Student: The target is a DUF6318 domain-containing protein from Actinomyces: MDEESARGATGSVQYFLELYRYAYMTGDTTELAAMSEDGCVFCNSVVDRVNQLHKDGGWAQKWDQTVTNVRYYDKLEGYDYSRIEATIDYGEMTSYSGGTWKATTVPPTEGQKIRFAIRYTNGRWMIREGEVLS

The starting minibinder is: QETLKELAKEFERELGKSKNEKIASLYRKHFEKFYKEIVEFLKENKSSESSEETLKNAKEYLKALLEQFKELQ

Co-folded model of the target and the binder:
């Protein structure tokens, strides 16, 4: 993951997706935020949603998540970031609210595509931005 | 009643086994908060018919929280 290469970039995105699920499960956004640039709107919105869920004692159950395809795109001329498009299958997602202790279940989603803008900074890959394409 | 106490004992046992103190601390905080809330709810709603559905939800919540914690070990 720390290599300045397509493999390192790909590994970093996969790790970010694991931290995404972990943050929803536990409320711990520390590691996810640590690999996110301050200007990442996608990353910040995840942190905000996780914090809101956990503020009242809610949390998410571990969901099935499979990265089925990853495509790396090298930097375009004049840009300092690479792009990765990940295709992800999500299983059923269940969360629990704090005050009412009720479960909410969202059906599975297959083939969701997320495009990440990433750049190598100080020996590691940082998430610059994310965009859900489909 | 007895199921809630059994869940509490199981949770304390699992927390004591944990090798990840950070996660264990988060789950202890969640469990203690909600166990207290459930106990207070029961004191205020002993004979209410609607309290049985709420208690069922609370038991399911705590059971799911325990299973989630066990999966993180």

All structures here are computed, and every verdict on binding is a prediction drawn from them, not a measurement.

Is Gln68Asn predicted to weaken or strengthen binding?

Tutor: It weakens it greatly. Gln68, on the binder's third helix, packs against target Met25, Trp59 and Gln61 and hydrogen-bonds to the backbone of target Ala60. Asparagine keeps the amide but is a carbon shorter, so reach may matter. The variant has no reliable placement on the target.

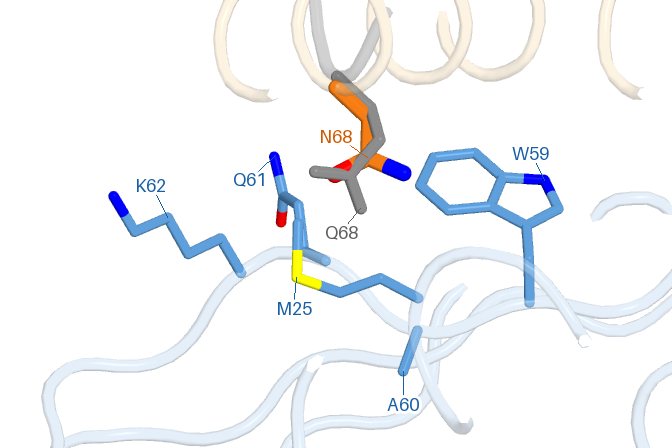
Gln68Asn overlaid on the earlier pose near target Met25, Trp59 and Ala60, with the old side chain gray, the new orange and target residues blue. Throughout, dashed lines are the polar contacts of just the one model drawn; some don't hold up in repeat predictions, and the text doesn't count them.

Student: Is Lys22Tyr/Tyr27Leu/Leu65Phe expected to bind worse?

Tutor: No, about equally. On helix two, Tyr22 replaces lysine's salt bridge to target Asp28 with a hydrogen bond and packing, while position 27 still grazes target Thr26. On helix three, Phe65 rests on target Trp59 as leucine does. Binder His30 adds contacts with target His54 and Gly58, but the template stays.

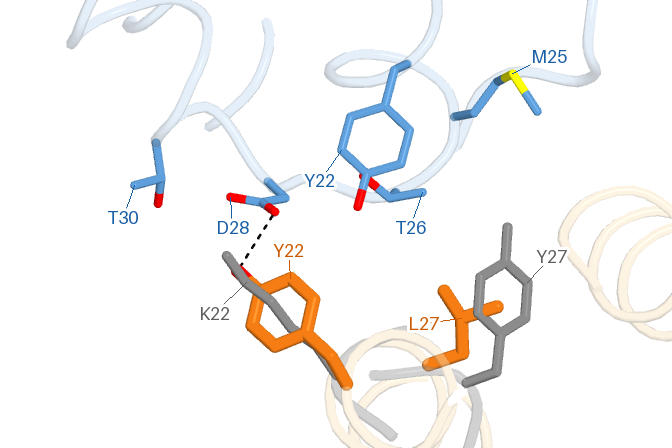
Lys22Tyr and Tyr27Leu beside target Met25, Thr26 and Asp28.

Student: Good or bad for predicted binding: Glu71Ile?

Tutor: Very bad, with no dependable pose. Glu71, late in helix three, only brushes target Lys62. Losing a negative charge near that lysine might hurt, but so light a contact hardly explains the drop.

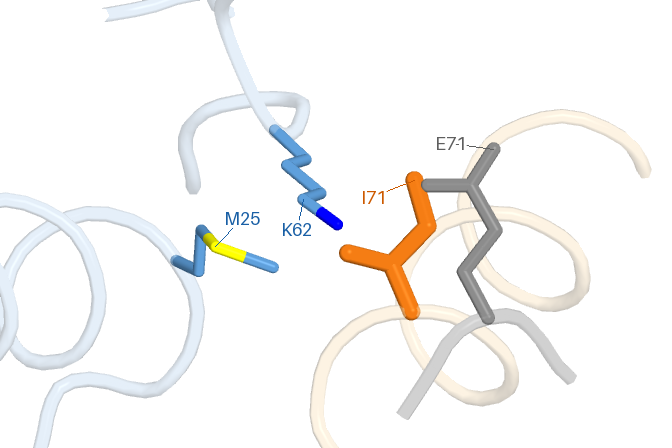
Glu71Ile overlaid on the earlier pose near target Met25 and Lys62.

Student: Would you keep Ile23Met/Thr54Pro/Glu71Asp or drop it?

Tutor: Drop it; predicted binding suffers badly and the pose is uncertain. In the template, Ile23 grazes target Tyr22, Thr54 packs on target Trp101 and Glu71 lies near target Lys62. Proline could disrupt helix three, though the changes aren't separated.

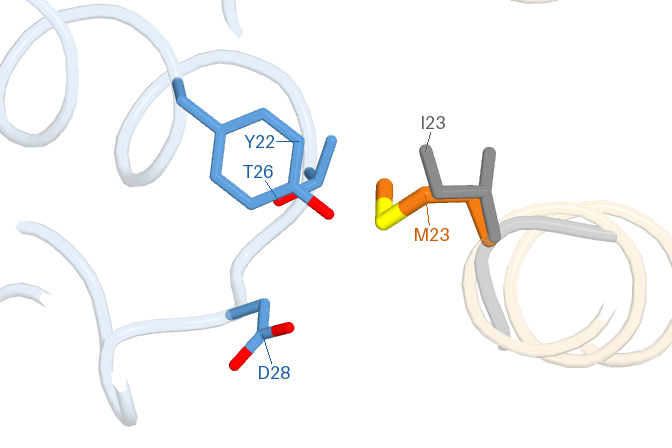
Ile23Met overlaid on the earlier pose near target Tyr22, Thr26 and Asp28.

Student: Does Phe41His weaken or strengthen modelled binding?

Tutor: It weakens it sharply. Both rings pack against target Trp101 from helix two, but binder Ala58 loses its contact with that tryptophan. A new salt bridge from binder Glu71 to target Lys62 doesn't compensate. The smaller, more polar histidine probably suits this hydrophobic cluster poorly.

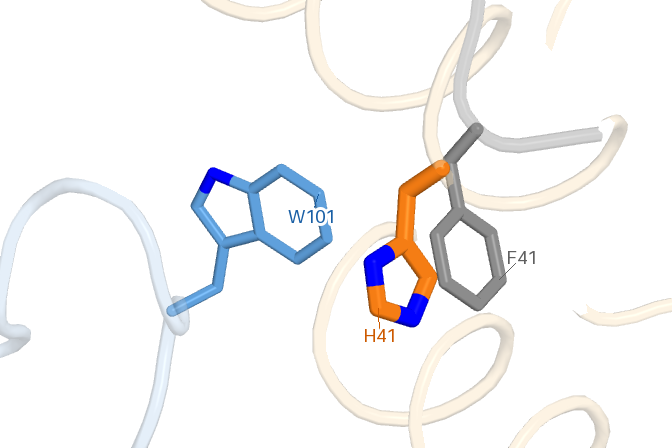
Phe41His beside target Trp101.

Student: Is Leu26Ala predicted to bind worse?

Tutor: No, better, and it becomes the template. Leucine on helix two skims target Thr26 and Asp28, alanine only Thr26. Binder His30 now packs against and hydrogen-bonds to target His54, and binder Lys33 meets target Gly57. Trimming the side chain may let the helix settle more favorably.

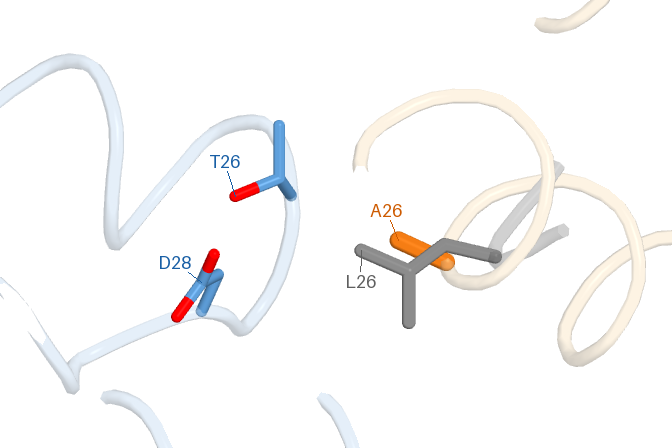
Leu26Ala beside target Thr26 and Asp28.

Student: Is Ala26Trp/Ala64Leu/Leu65Ile good or bad in the predictions?

Tutor: Very bad; no convincing complex emerges. The template's Ala26 is next to target Thr26, Ala64 rests on target Trp59 and Tyr96, and Leu65 also meets Trp59. Enlarging both alanines could crowd the interface, and isoleucine branches nearer the backbone than leucine. Any of these might contribute.

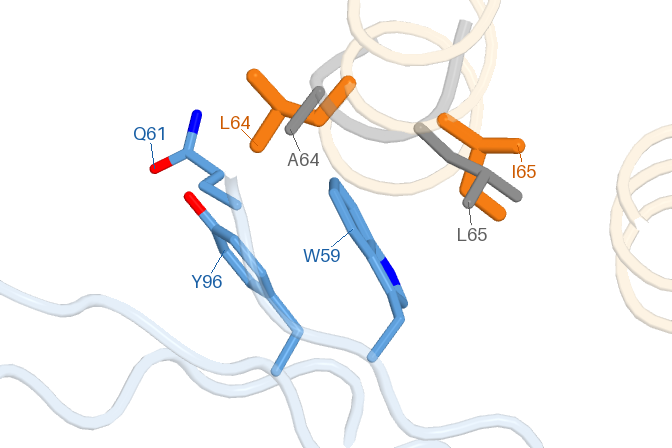
Ala64Leu and Leu65Ile near target Trp59, Gln61 and Tyr96.

Student: Keep or drop Glu37Arg/Asn57Glu/Leu66Tyr?

Tutor: Either way; predicted binding hardly shifts, so the template stands. Arg37, on helix two, retains glutamate's packing on target Trp101 and adds a hydrogen bond to the backbone of target Gly98. On helix three, position 57 moves from Trp101 to target Lys102, and 66 has no lasting contact either way. Binder Lys33 trades packing on target Gly57 for a hydrogen bond to the backbone of target Lys55.

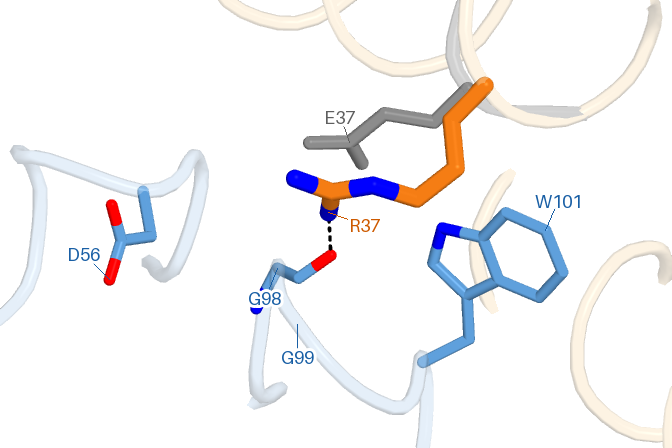
Glu37Arg near target Gly98, Gly99 and Trp101.

Student: Should Asn57Asp weaken or strengthen binding, as computed?

Tutor: Weaken it, by a lot. Asn57 packs on target Trp101, whereas the variant adopts a different pose, with a backbone hydrogen bond between Asp57 and target Gln61. Charge alone is a doubtful explanation, since glutamate is tolerated here in the previous combination.

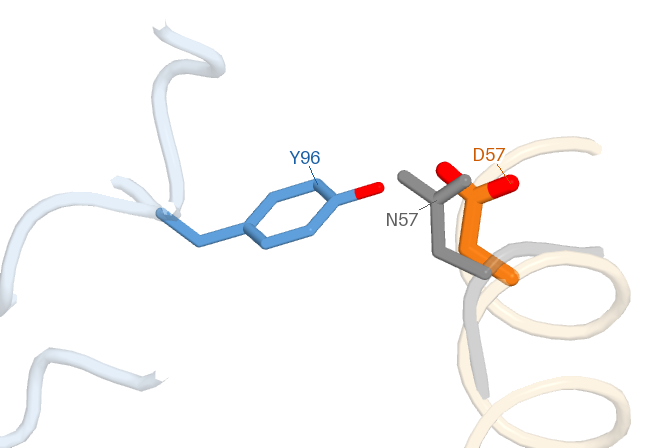
Asn57Asp near target Tyr96, with the old binder overlaid on the new pose.

Student: Is Phe41Tyr expected to bind worse?

Tutor: No, much the same, and it isn't adopted. Phe41 only grazes target Trp101 in this template, and tyrosine makes no persistent target contact. Binder Lys22 also loses a salt bridge to target Glu31. Given the histidine result, a large six-membered ring may matter more for supporting the binder's own packing than for touching the target.

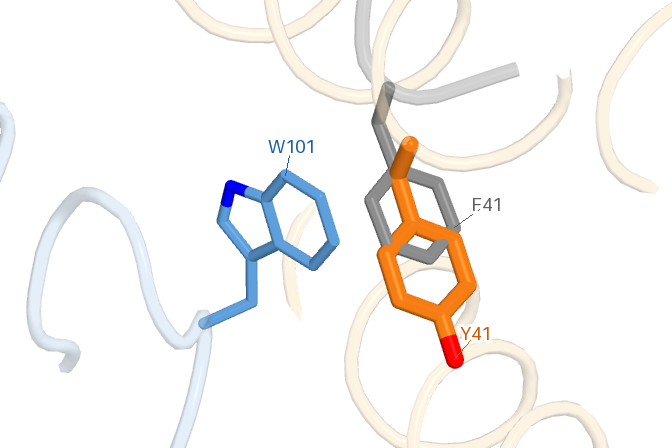
Phe41Tyr near target Trp101.

Student: What about Asn57Gly: good or bad for modelled binding?

Tutor: Decidedly bad. Asparagine's packing on target Trp101 dwindles to a faint touch, although binder Glu37 gains a hydrogen bond to that tryptophan and binder Lys22 packs on target Asp28. Glycine has no side chain to offer, and its flexibility may loosen helix three.

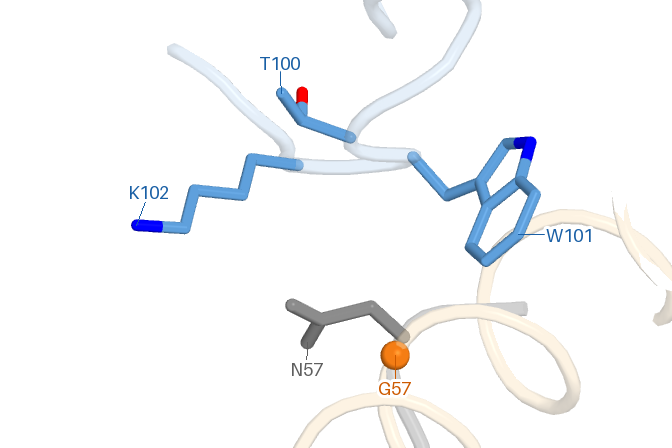
Asn57Gly near target Thr100, Trp101 and Lys102.

Student: Would you keep Lys22Arg/Lys29Arg/Lys33Ile?

Tutor: Keep it; predicted binding improves, making this the template. All three lie on helix two. Arg22 preserves the salt bridges to target Asp28 and Glu31. Arg29 hydrogen-bonds to the backbone of target His54, where lysine has no stable contact. Ile33 packs on target Gly57, giving up lysine's contact with target Asp56.

Binder Tyr61 also packs on Gly57, and binder Glu37 hydrogen-bonds to target Trp101. Arginine's reach and isoleucine's nonpolar surface plausibly suit the exposed backbone here, but the credit belongs to the set.

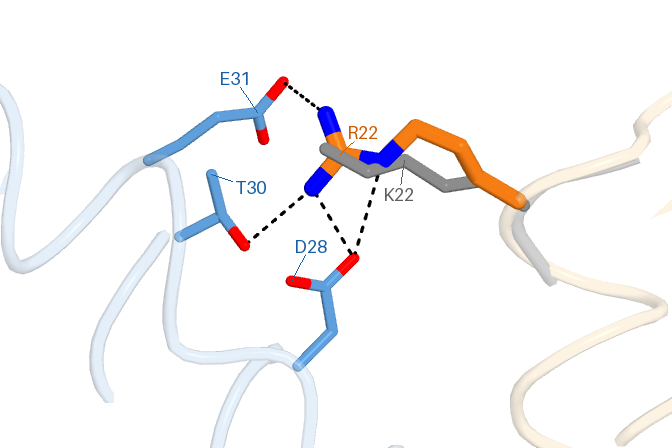
Lys22Arg beside target Asp28, Thr30 and Glu31.

Student: Does Thr54Ser weaken or strengthen predicted binding?

Tutor: Neither; it's steady, so Thr54 stays. Without threonine's methyl group, packing on target Trp101 fades to a light touch, while binder Ile23 and Ala26 settle against target Tyr22 and Thr26. That methyl seems dispensable.

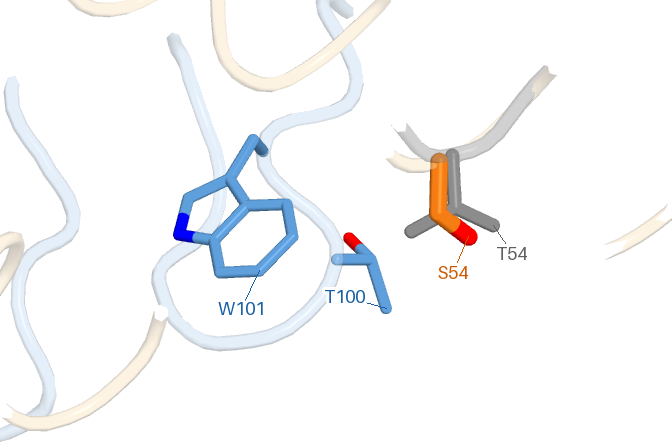
Thr54Ser near target Thr100 and Trp101.

Student: Will Ile23Leu/His30Gln/Ile38Tyr bind worse, by the predictions?

Tutor: Yes, far worse. Position 23 still skims target Tyr22, and 38 still packs on target Trp101. Gln30 keeps histidine's hydrogen bond to target His54, but loses its packing on target His54, Gly57 and Trp59 and its bond to the Gly58 backbone. Binder Arg29, Tyr61 and Gln68 shed contacts too. The missing ring at the middle of helix two is a plausible cause, though it isn't isolated.

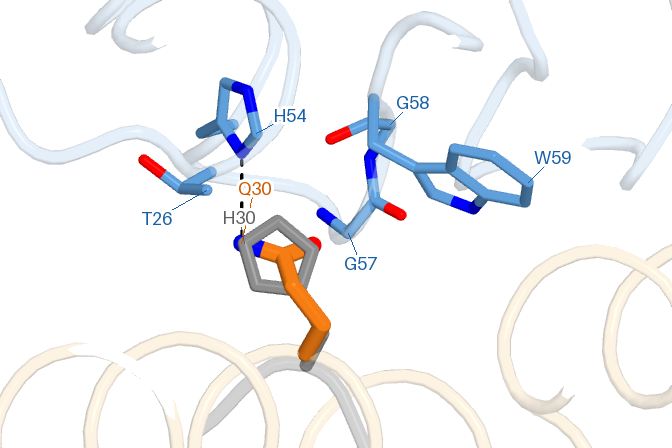
His30Gln among target His54, Gly57, Gly58 and Trp59.

Student: Good or bad for expected binding: Arg22Phe/Ile23Val/Ala64Leu?

Tutor: Bad. Phenylalanine gives up the salt bridges to target Asp28 and Glu31 and finds no replacement. Val23 brushes target Tyr22 and Leu64 packs on target Trp59 and Tyr96, like their predecessors, but binder Tyr61 leaves target Gly57. Losing every polar interaction at 22 may hurt, as may the bulk at 64.

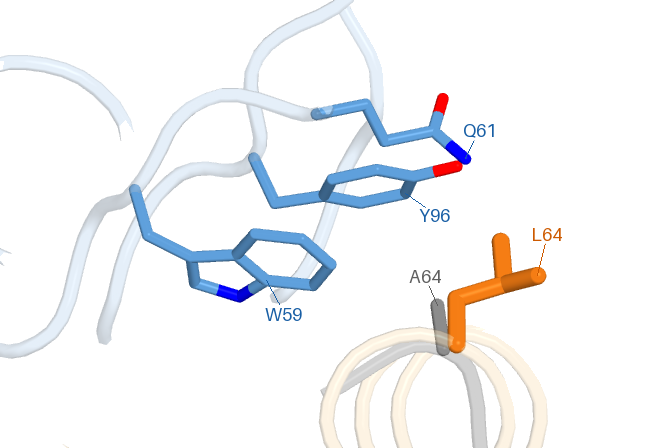
Ala64Leu beside target Trp59, Gln61 and Tyr96.

Student: Is Ile23Leu/Ala24Lys/Gln68Asn one to keep or drop?

Tutor: Drop it; modelled binding suffers. Leu23 packs more fully on target Tyr22, and position 24 remains without a regular partner. Asn68 holds onto target Trp59 and the Ala60 and Lys62 backbones but loses target Met25 and Gln61. Binder Tyr61 leaves its packing on target Gly57 while gaining a hydrogen bond to Trp59. As in the first step, the shorter amide may lack reach.

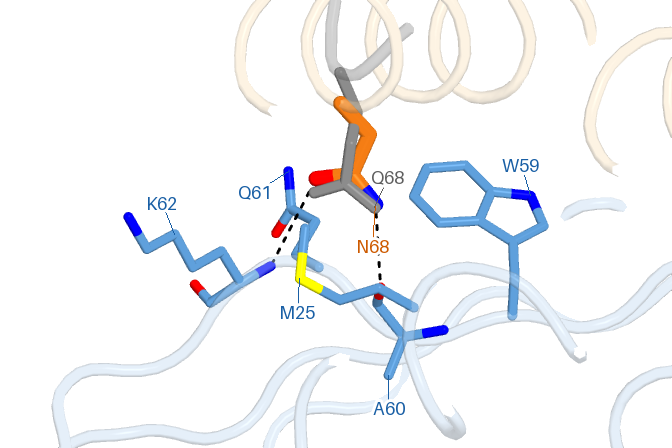
Gln68Asn among target Met25, Trp59, Ala60, Gln61 and Lys62.

Student: Does Tyr61Trp weaken or strengthen binding in the models?

Tutor: Neither, so tyrosine remains. From the middle of helix three, both rings pack on target Trp59, Tyr96 and Trp101. Tryptophan loses touch with target Gly57 and hydrogen-bonds to the backbone of target Ser97 instead, while binder Glu37 loses its bond to Trp101. This aromatic patch seems to accept either large ring.

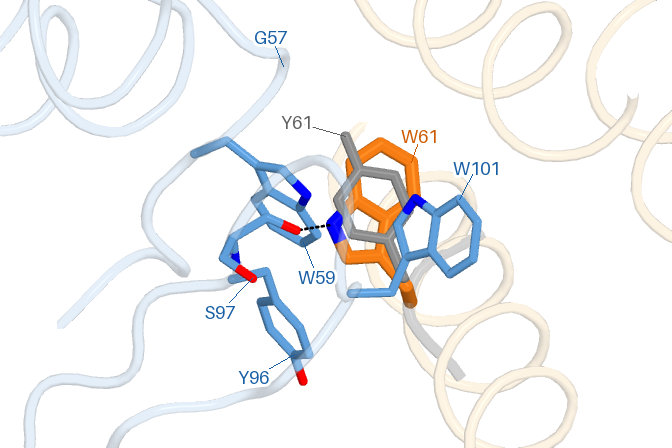
Tyr61Trp among target Gly57, Trp59, Tyr96, Ser97 and Trp101.

Student: Is Asn57Ser predicted to bind worse?

Tutor: No, about equally, and the template is unchanged. Serine still packs on target Trp101, and binder Ile23 gains packing on target Tyr22. A small neutral side chain appears to be enough here, where glycine is not.

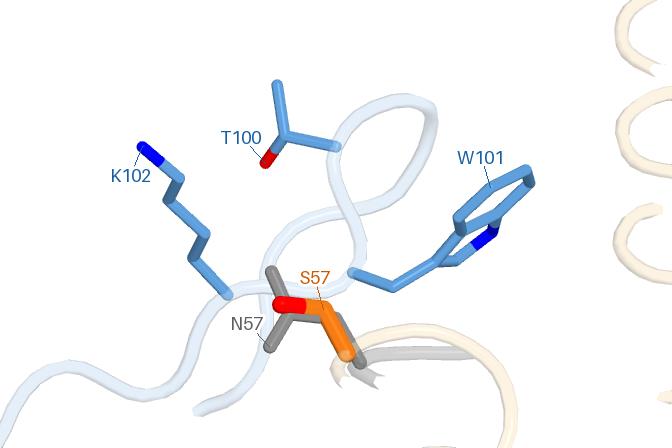
Asn57Ser near target Thr100, Trp101 and Lys102.

Student: Good or bad for computed binding: Ala26Gly/Ile33Arg/Leu65Ile?

Tutor: Very bad, with no trustworthy pose. The changes replace Ala26 beside target Thr26, Ile33 on target Gly57 and Leu65 on target Trp59. Glycine may destabilize helix two, and arginine puts charge back at 33. Leu65Ile also appears in an earlier combination that loses its pose, making it suspect, but it is never tested alone.

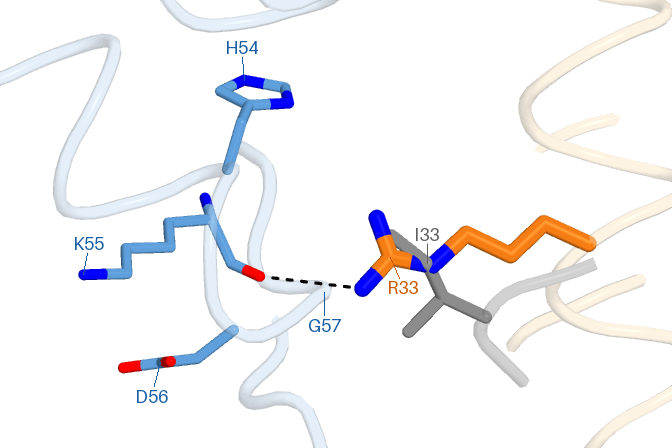
Ile33Arg near target His54, Lys55, Asp56 and Gly57.

Student: Which design is best overall?

Tutor: The one carrying Leu26Ala plus Lys22Arg/Lys29Arg/Lys33Ile. It has a confidently modelled interface and is predicted to bind far better than the start.

Its sequence is: QETLKELAKEFERELGKSKNERIASAYRRHFEIFYKEIVEFLKENKSSESSEETLKNAKEYLKALLEQFKELQ

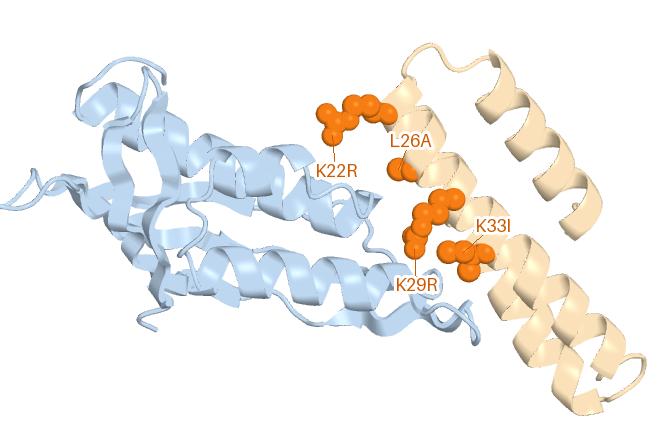
The final complex, with the target pale blue, the binder pale orange and side chains that differ from the start as orange spheres.

Student: What does this target want from a binder?

Tutor: The predictions favor close packing around its Trp59, Tyr96 and Trp101, with polar contacts alongside. A large aromatic at binder position 61, tyrosine or tryptophan, spans all three. Binder Phe34, Glu37, Ile38, Phe41, Thr54, Asn57 and Ala58 surround target Trp101, with tyrosine tolerated at 41 and serine at 54 or 57. Binder Ala64 and Leu65 cover target Trp59, and Gln68 supplies an amide long enough to meet both target Met25 and the loop backbone at Ala60 and Lys62.

Along helix two, they favor a small alanine at 26, histidine at 30 against target His54, and the combination of Arg22 facing the target's acidic Asp28 and Glu31, Arg29 reaching the His54 backbone and Ile33 on target Gly57.

They argue against histidine at 41, aspartate or glycine at 57, asparagine at 68 and isoleucine at 71. Proline at 54, tryptophan or glycine at 26, phenylalanine at 22, glutamine at 30, leucine at 64 and isoleucine at 65 also call for caution, though the evidence against them comes only from combined changes.